The target was the small ribosomal subunit protein bS6m from Sordariomycetidae: MLYETIGIVRSGHLPEVKELVLTAGKIILQQGGVIRDIRNWGTFSLPQAISRGQQRHTKGHYFIMRYDCGIKANEQVRKTLALDVRVIRSANVKLGNGKLETLSKFGEIRWDKLEGEV

The starting design was a 75-residue minibinder: GVEIEIEVEGFDAEDQERNRRILEKTLFEAVRKLKKQGFSDDEIERFQIAFVRAFFRAVRDGARRLRLRIRMPKQ

Backbone model:
Amino acid sequence: MLYETIGIVRSGHLPEVKELVLTAGKIILQQGGVIRDIRNWGTFSLPQAISRGQQRHTKGHYFIMRYDCGIKANEQVRKTLALDVRVIRSANVKLGNGKLETLSKFGEIRWDKLEGEV
Amino acid sequence: GVEIEIEVEGFDAEDQERNRRILEKTLFEAVRKLKKQGFSDDEIERFQIAFVRAFFRAVRDGARRLRLRIRMPKQ
Repeated sequence: MLYETIGIVRSGHLPEVKELVLTAGKIILQQGGVIRDIRNWGTFSLPQAISRGQQRHTKGHYFIMRYDCGIKANEQVRKTLALDVRVIRSANVKLGNGKLETLSKFGEIRWDKLEGEV
Repeated sequence: GVEIEIEVEGFDAEDQERNRRILEKTLFEAVRKLKKQGFSDDEIERFQIAFVRAFFRAVRDGARRLRLRIRMPKQ
């Protein structure tokens, strides 16, 4: 099954994003998964400070991973990132149904038909 | 419900710094509008994550613009 994970990592520490991506990657690969894409998007100012680990964060380092694995492997990835205080926030979405998981309180987010067009 | 439409263009898969600036500007403006309309911090935070995911996917897939329509339930 195809999954996508986005992570927002606290900034100001050397290479915590790399360590977290490697940890998630090992979980996926050790359980027979395939990694399709990893993107390091760098540090962004957060429009709204987010509290994590008794600290208020105004910047976050974004990364994205897209990968295939079984349900158990993906749940382990999700839990590992959710429990790590270096991860300010994360989201995990199954892509196999053709829909992107969005905000549960906001209803469905419609992607413009330009997605997939070049 | 309330429907919010966000349109972003000018990003380019070959220019990550430009993409970062566009994302930050657009996200800050959108969050300001959501705060003005009275959405909670939790709702805004979830929107932020979803928007960032959409933007990254659009850039990765070579799209030249992104239109995001968000339907927000108003109870």

The site lay mostly on the target's strands, where nonpolar and aromatic residues such as Ile6, Trp41, Phe44 and Tyr62 mixed with charged ones such as Glu4, Arg66 and Arg89. The binder met the target with two helices and its second strand. All structures and outcomes described here are a model's predictions, plausible but untested. Each trial mutated the parent, meaning the best binder so far.

Trial 1 made Q16E/V59I, in the first and second helices, where both original residues rested on the target's Trp41. Predicted affinity hardly moved, and the parent stayed. Glu16 traded the tryptophan for a salt bridge with target Arg39, while Ile59 kept the valine's contact. Gains and losses may have cancelled.

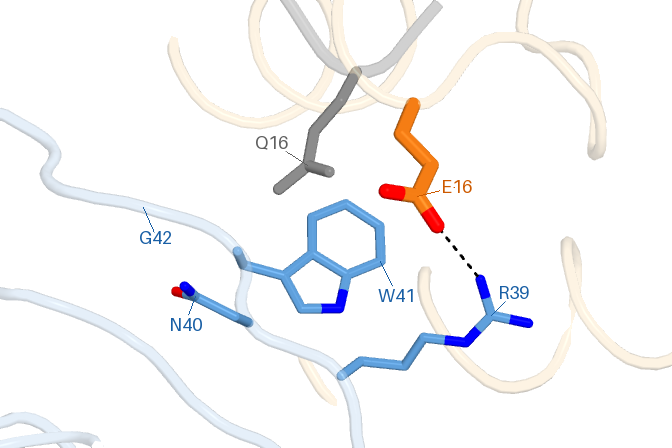
Q16E, with the old side chain in gray, the new one in orange, and target residues including Arg39 and Trp41 in blue. Each close-up shows one of several predicted models, with close polar atoms joined by dashes; the text follows the consensus of the predictions, so the two can differ.

Trial 2, Q48N, shortened a second-helix glutamine that lay against target Pro47. The mutant was predicted to bind better and became the parent. Asn48 only grazed the target's Pro47 and Gln48, and the binder shifted and shed several other contacts, so the contacts did not explain the gain.

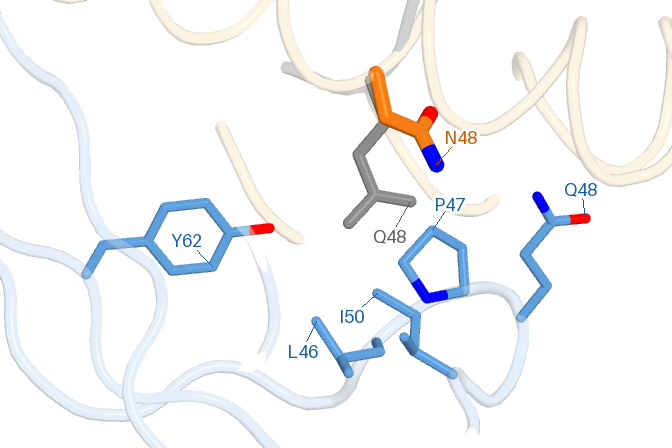
Q48N beside the target's Pro47, Gln48 and Tyr62.

In trial 3, R60E reversed the charge of a second-helix arginine that pressed against target Arg66. Predicted affinity rose sharply, and the mutation was kept. In a shifted pose, Glu60 formed a salt bridge with that arginine and touched the target's Arg39 and Trp41. Turning repulsion into attraction probably outweighed the cost of sitting near the negative Asp37 of the target.

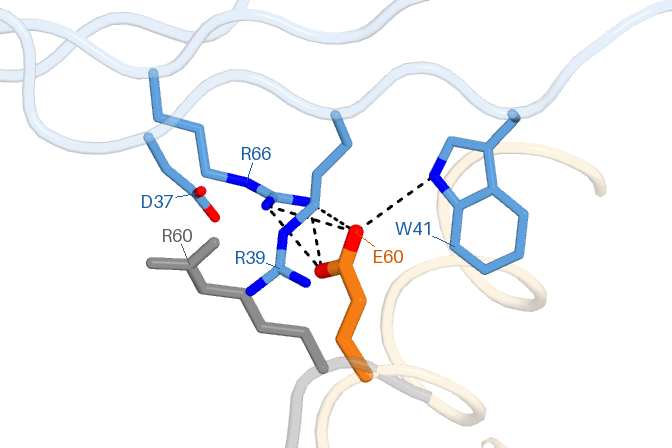
R60E among the target's Asp37, Arg39, Trp41 and Arg66.

Trial 4 was R64P/L68A. The binder's Arg64, in a loop, had no lasting target contact, while Leu68, on its second strand, touched target Ile109. The pair was expected to enhance affinity and was carried forward. Pro64 also stayed free of the target, and Ala68 only brushed target Gly107, but the binder moved so that its Asp41 and Glu45 hydrogen-bonded to target Gln48. That reseating may have helped, though neither mutation was tested alone.

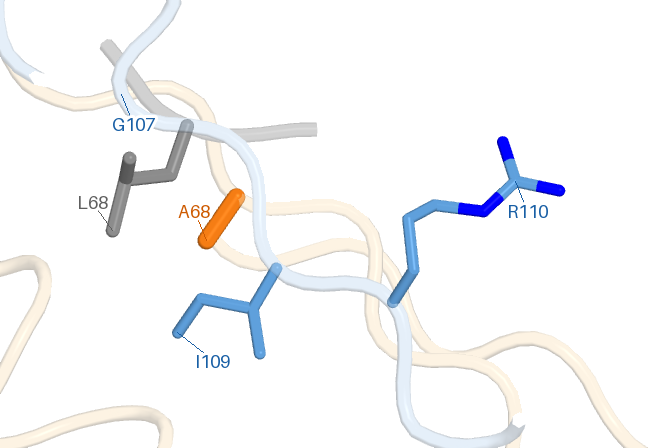
L68A near the target's Gly107, Ile109 and Arg110.

Trial 5, L23F/I49L, changed a first-helix leucine lying on target Phe44 and a second-helix isoleucine lying on target Ala91. Predicted affinity fell steeply, and both mutations were dropped. The new residues kept the same partners, but the pose changed and both recently gained hydrogen bonds to target Gln48 disappeared. The altered shapes may have seated the helices less well, with the blame impossible to divide.

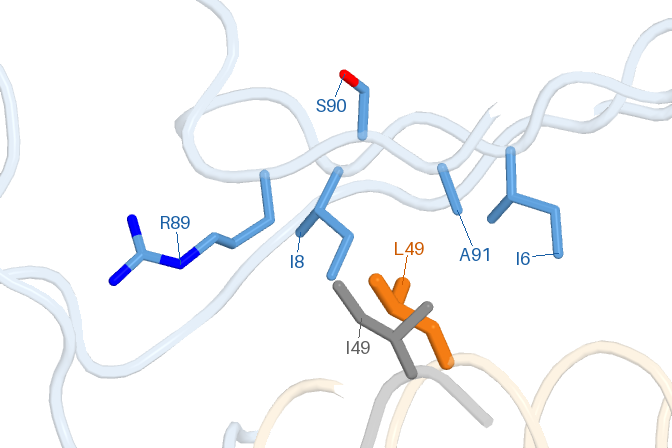
I49L with the target's Ile6, Ile8, Arg89, Ser90 and Ala91.

Trial 6 made R46D, replacing a second-helix arginine that leaned on target Trp111. This was predicted to diminish binding, so the parent was retained. Asp46 formed a salt bridge with target Arg89, but it left the tryptophan, and the binder's Phe56 lost the target's Tyr62 and Ile64. The new charge pair apparently could not pay for the lost packing.

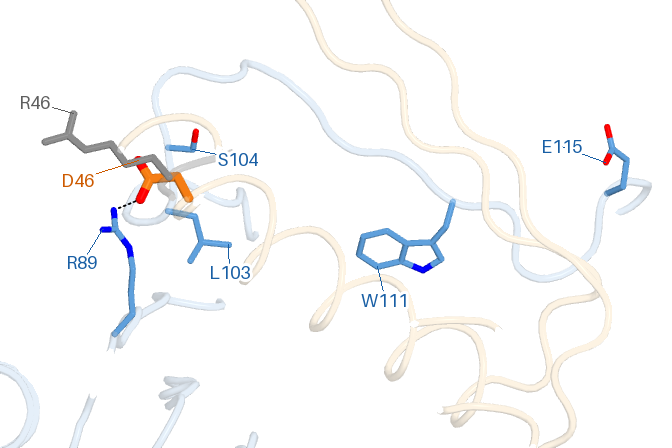
R46D with target residues including Arg89 and Trp111.

Trial 7 made I49L/V52A, one turn apart on the second helix. Ile49 had touched target Ala91, and Val52 the target's Ile6 and Tyr62. Predicted affinity increased, giving a new parent. Leu49 now reached across the target's Ile6, Ile8, Arg89, Ser90 and Ala91. Ala52 stayed on target Tyr62, to which the binder's Asn48 gained a hydrogen bond. Since I49L had also appeared in trial 5, its value may have depended on its neighbors, with the small alanine leaving the leucine room to settle.

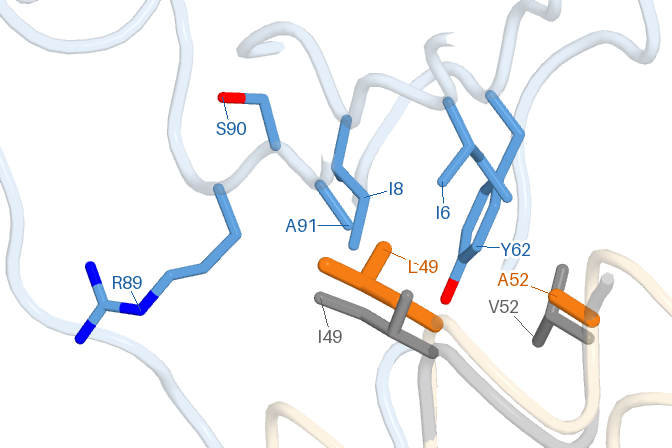
I49L/V52A facing the target's Ile6, Ile8, Tyr62 and Ala91.

In trial 8, R57E reversed a second-helix arginine that sat near target Arg66 and touched the target's Leu100 and Ser104. The mutant was predicted to bind far worse and was discarded. Glu57 barely reached target Lys113, and in the altered pose the binder's Glu60 lost its salt bridge. Unlike in trial 3, removing a like charge was not enough. The arginine's packing may have mattered, or a second acid so near Glu60 may have disturbed it.

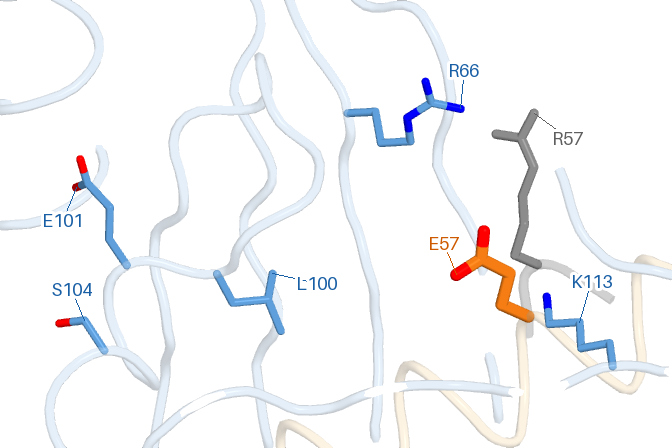
R57E with the target's Arg66, Leu100, Ser104 and Lys113.

Trial 9 was L49K/F51I, both in the second helix. Leu49 covered the patch around the target's Ile6, Ile8 and Ala91, whereas Phe51 only skimmed target Ile109. Predicted affinity decreased greatly, and the parent stood. Lys49 made only glancing contacts, Ile51 made none that lasted, and the binder's Asn48 lost its hydrogen bond. A positive charge on a largely nonpolar patch beside target Arg89 was the likelier culprit, although F51I may have contributed.

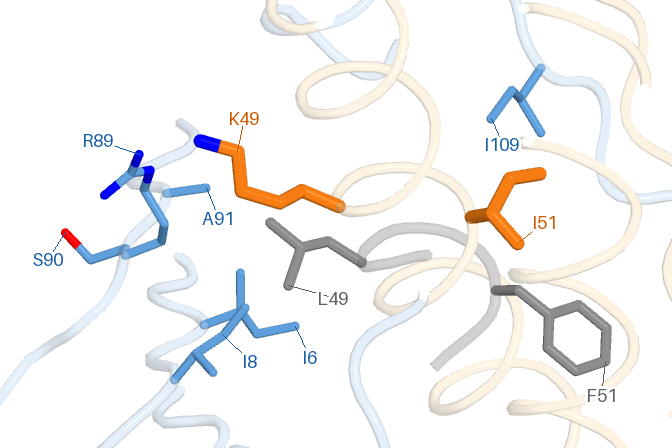
L49K/F51I with the target's Ile6, Ile8, Arg89, Ala91 and Ile109.

Trial 10, E43Q/I70V, changed a second-helix glutamate with no regular target partner and a second-strand isoleucine that touched target Trp111. Predicted affinity was about the same, and neither mutation was kept. Both Gln43 and Val70 touched that tryptophan, suggesting that this region tolerated conservative changes without rewarding them.

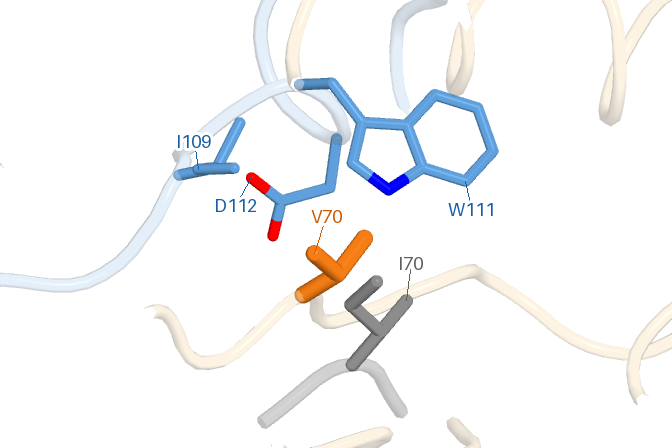
I70V near the target's Ile109, Trp111 and Asp112.

Trial 11 made E3Q on the first strand, where the glutamate had no stable contact with the target. The mutant was predicted to bind about as well as the parent, which remained in place. Although the pose shifted, Gln3 found no partner either, so this charge probably mattered little.

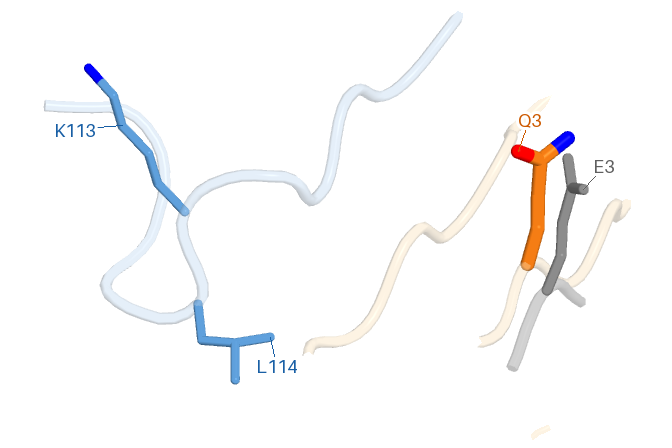
E3Q with the target's Lys113 and Leu114.

Trial 12 made F11I/Q16R/E45D. Phe11, in a binder loop, had no consistent target contact, and Gln16 lay on target Trp41. Glu45, in the second helix, touched target Ile50 and formed a salt bridge with target Arg89. The set was predicted to boost binding and was adopted. Ile11 remained off the interface, and Arg16 moved onto target Leu114. Asp45 kept both partners and added a hydrogen bond to target Gln48, while the binder's Phe28 lifted away from the target. The shorter acid may have fitted more snugly, but its share of the gain was not isolated.

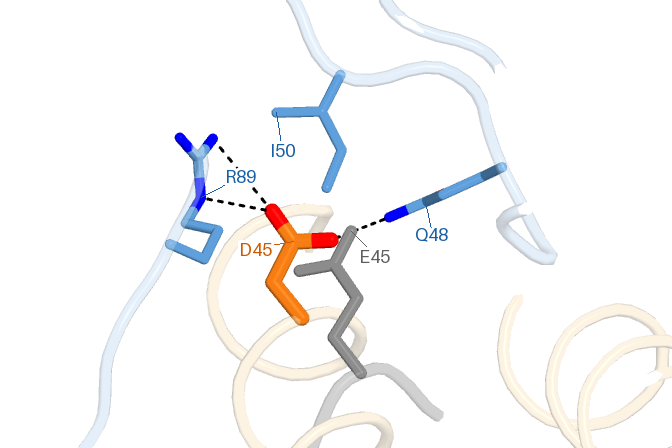
E45D beside the target's Gln48, Ile50 and Arg89.

In trial 13, D41E lengthened a second-helix aspartate whose backbone hydrogen-bonded to target Gln48. Predicted affinity held level, so the aspartate stayed. Glu41 made the same bond, presumably because a backbone contact depends little on side-chain length.

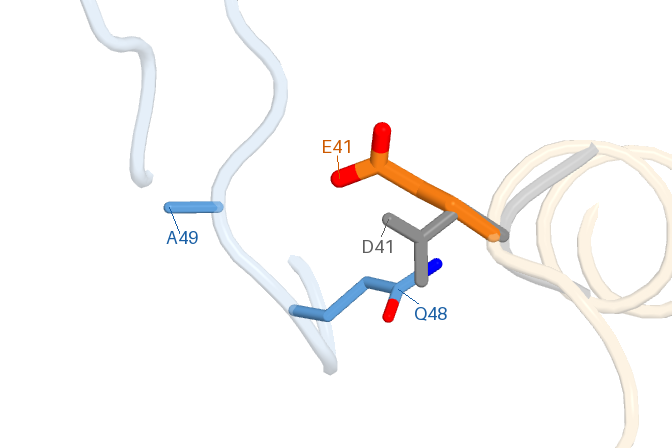
D41E next to the target's Gln48 and Ala49.

Trial 14, R20L, replaced a first-helix arginine resting on target Phe44. It was expected to reduce affinity substantially and was set aside. Leu20 still touched the ring, and the repositioned binder even gained hydrogen bonds elsewhere. Arginine can stack on aromatic rings in a way leucine cannot, which may have mattered, but the contacts did not account for the loss.

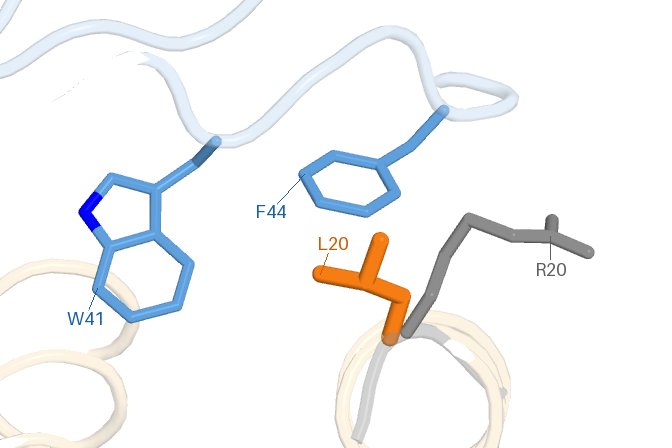
R20L by the target's Trp41 and Phe44, with the old binder superimposed on the new pose.

Trial 15 made R53K/E60L in the second helix. Arg53 formed a salt bridge with target Glu4 and touched the target's Ile6 and Val93, while Glu60 paired with target Arg66 and touched the target's Arg39 and Trp41. Predicted affinity fell a long way, and the parent was unchanged. Lys53 preserved its salt bridge but lost the valine, and Leu60 held on to target Arg39 alone. Losing the charge pair at position 60 was a plausible cause, though the lysine may have added to it.

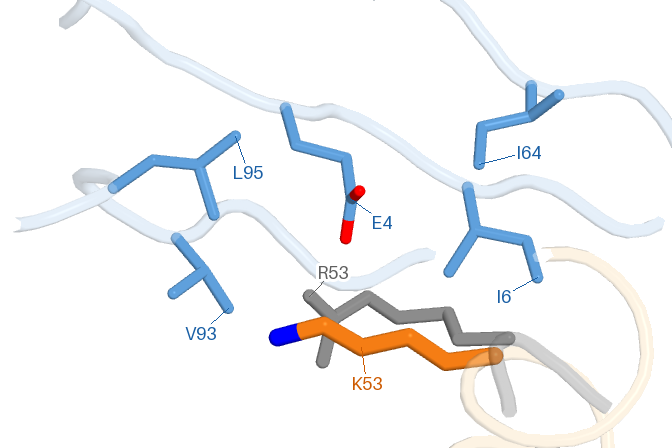
R53K among the target's Glu4, Ile6 and Val93.

Trial 16 was E24I/E60L. Glu24, in the first helix, lay on the target's Phe44 and Ser45 and hydrogen-bonded to the serine's backbone, and Glu60 had the partners just described. The design was predicted to bind much worse and was not kept. Ile24 touched only target Phe44, while Leu60 retained both packing partners without the salt bridge. Nonpolar contact apparently could not replace the polar bonds. Both trials containing E60L pointed to the glutamate's importance, but neither tested it separately.

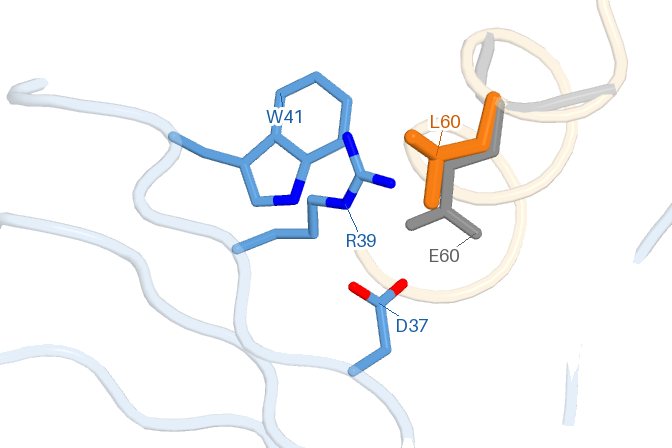
E60L by the target's Asp37, Arg39 and Trp41, with the old binder superimposed on the new pose.

The best design was therefore the one from trial 12. It carried F11I/Q16R/E45D/Q48N/I49L/V52A/R60E/R64P/L68A and was predicted to bind far better than the starting design, through a confidently modelled interface.

Its sequence was: GVEIEIEVEGIDAEDRERNRRILEKTLFEAVRKLKKQGFSDDEIDRFNLAFARAFFRAVEDGAPRLRARIRMPKQ

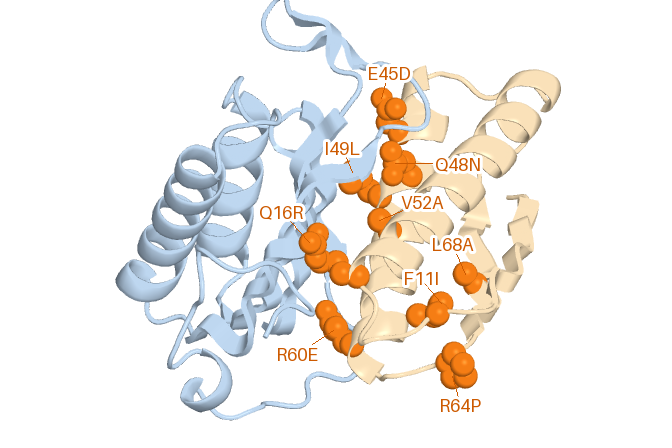
The final complex, with the target in pale blue, the binder in pale orange, and side chains that differ from the start as orange spheres.

Against this target, the predictions favored an interface carried by the two helices. On the second, they favored a nonpolar center, with Leu49 and a small Ala52 together and Phe56 spanning the target's aromatic residues. Around it they favored complementary charges: Glu60 facing target Arg66 most clearly, along with an acid at 45 facing target Arg89 and Arg53 facing target Glu4. At binder position 48, asparagine was preferred to glutamine. On the first helix, they favored keeping Arg20 on target Phe44 and, less certainly, Leu23 and the hydrogen-bonding Glu24. They disfavored acids at binder positions 46 and 57, leucine at 20, and combinations that put lysine at 49 or nonpolar residues at 24 and 60.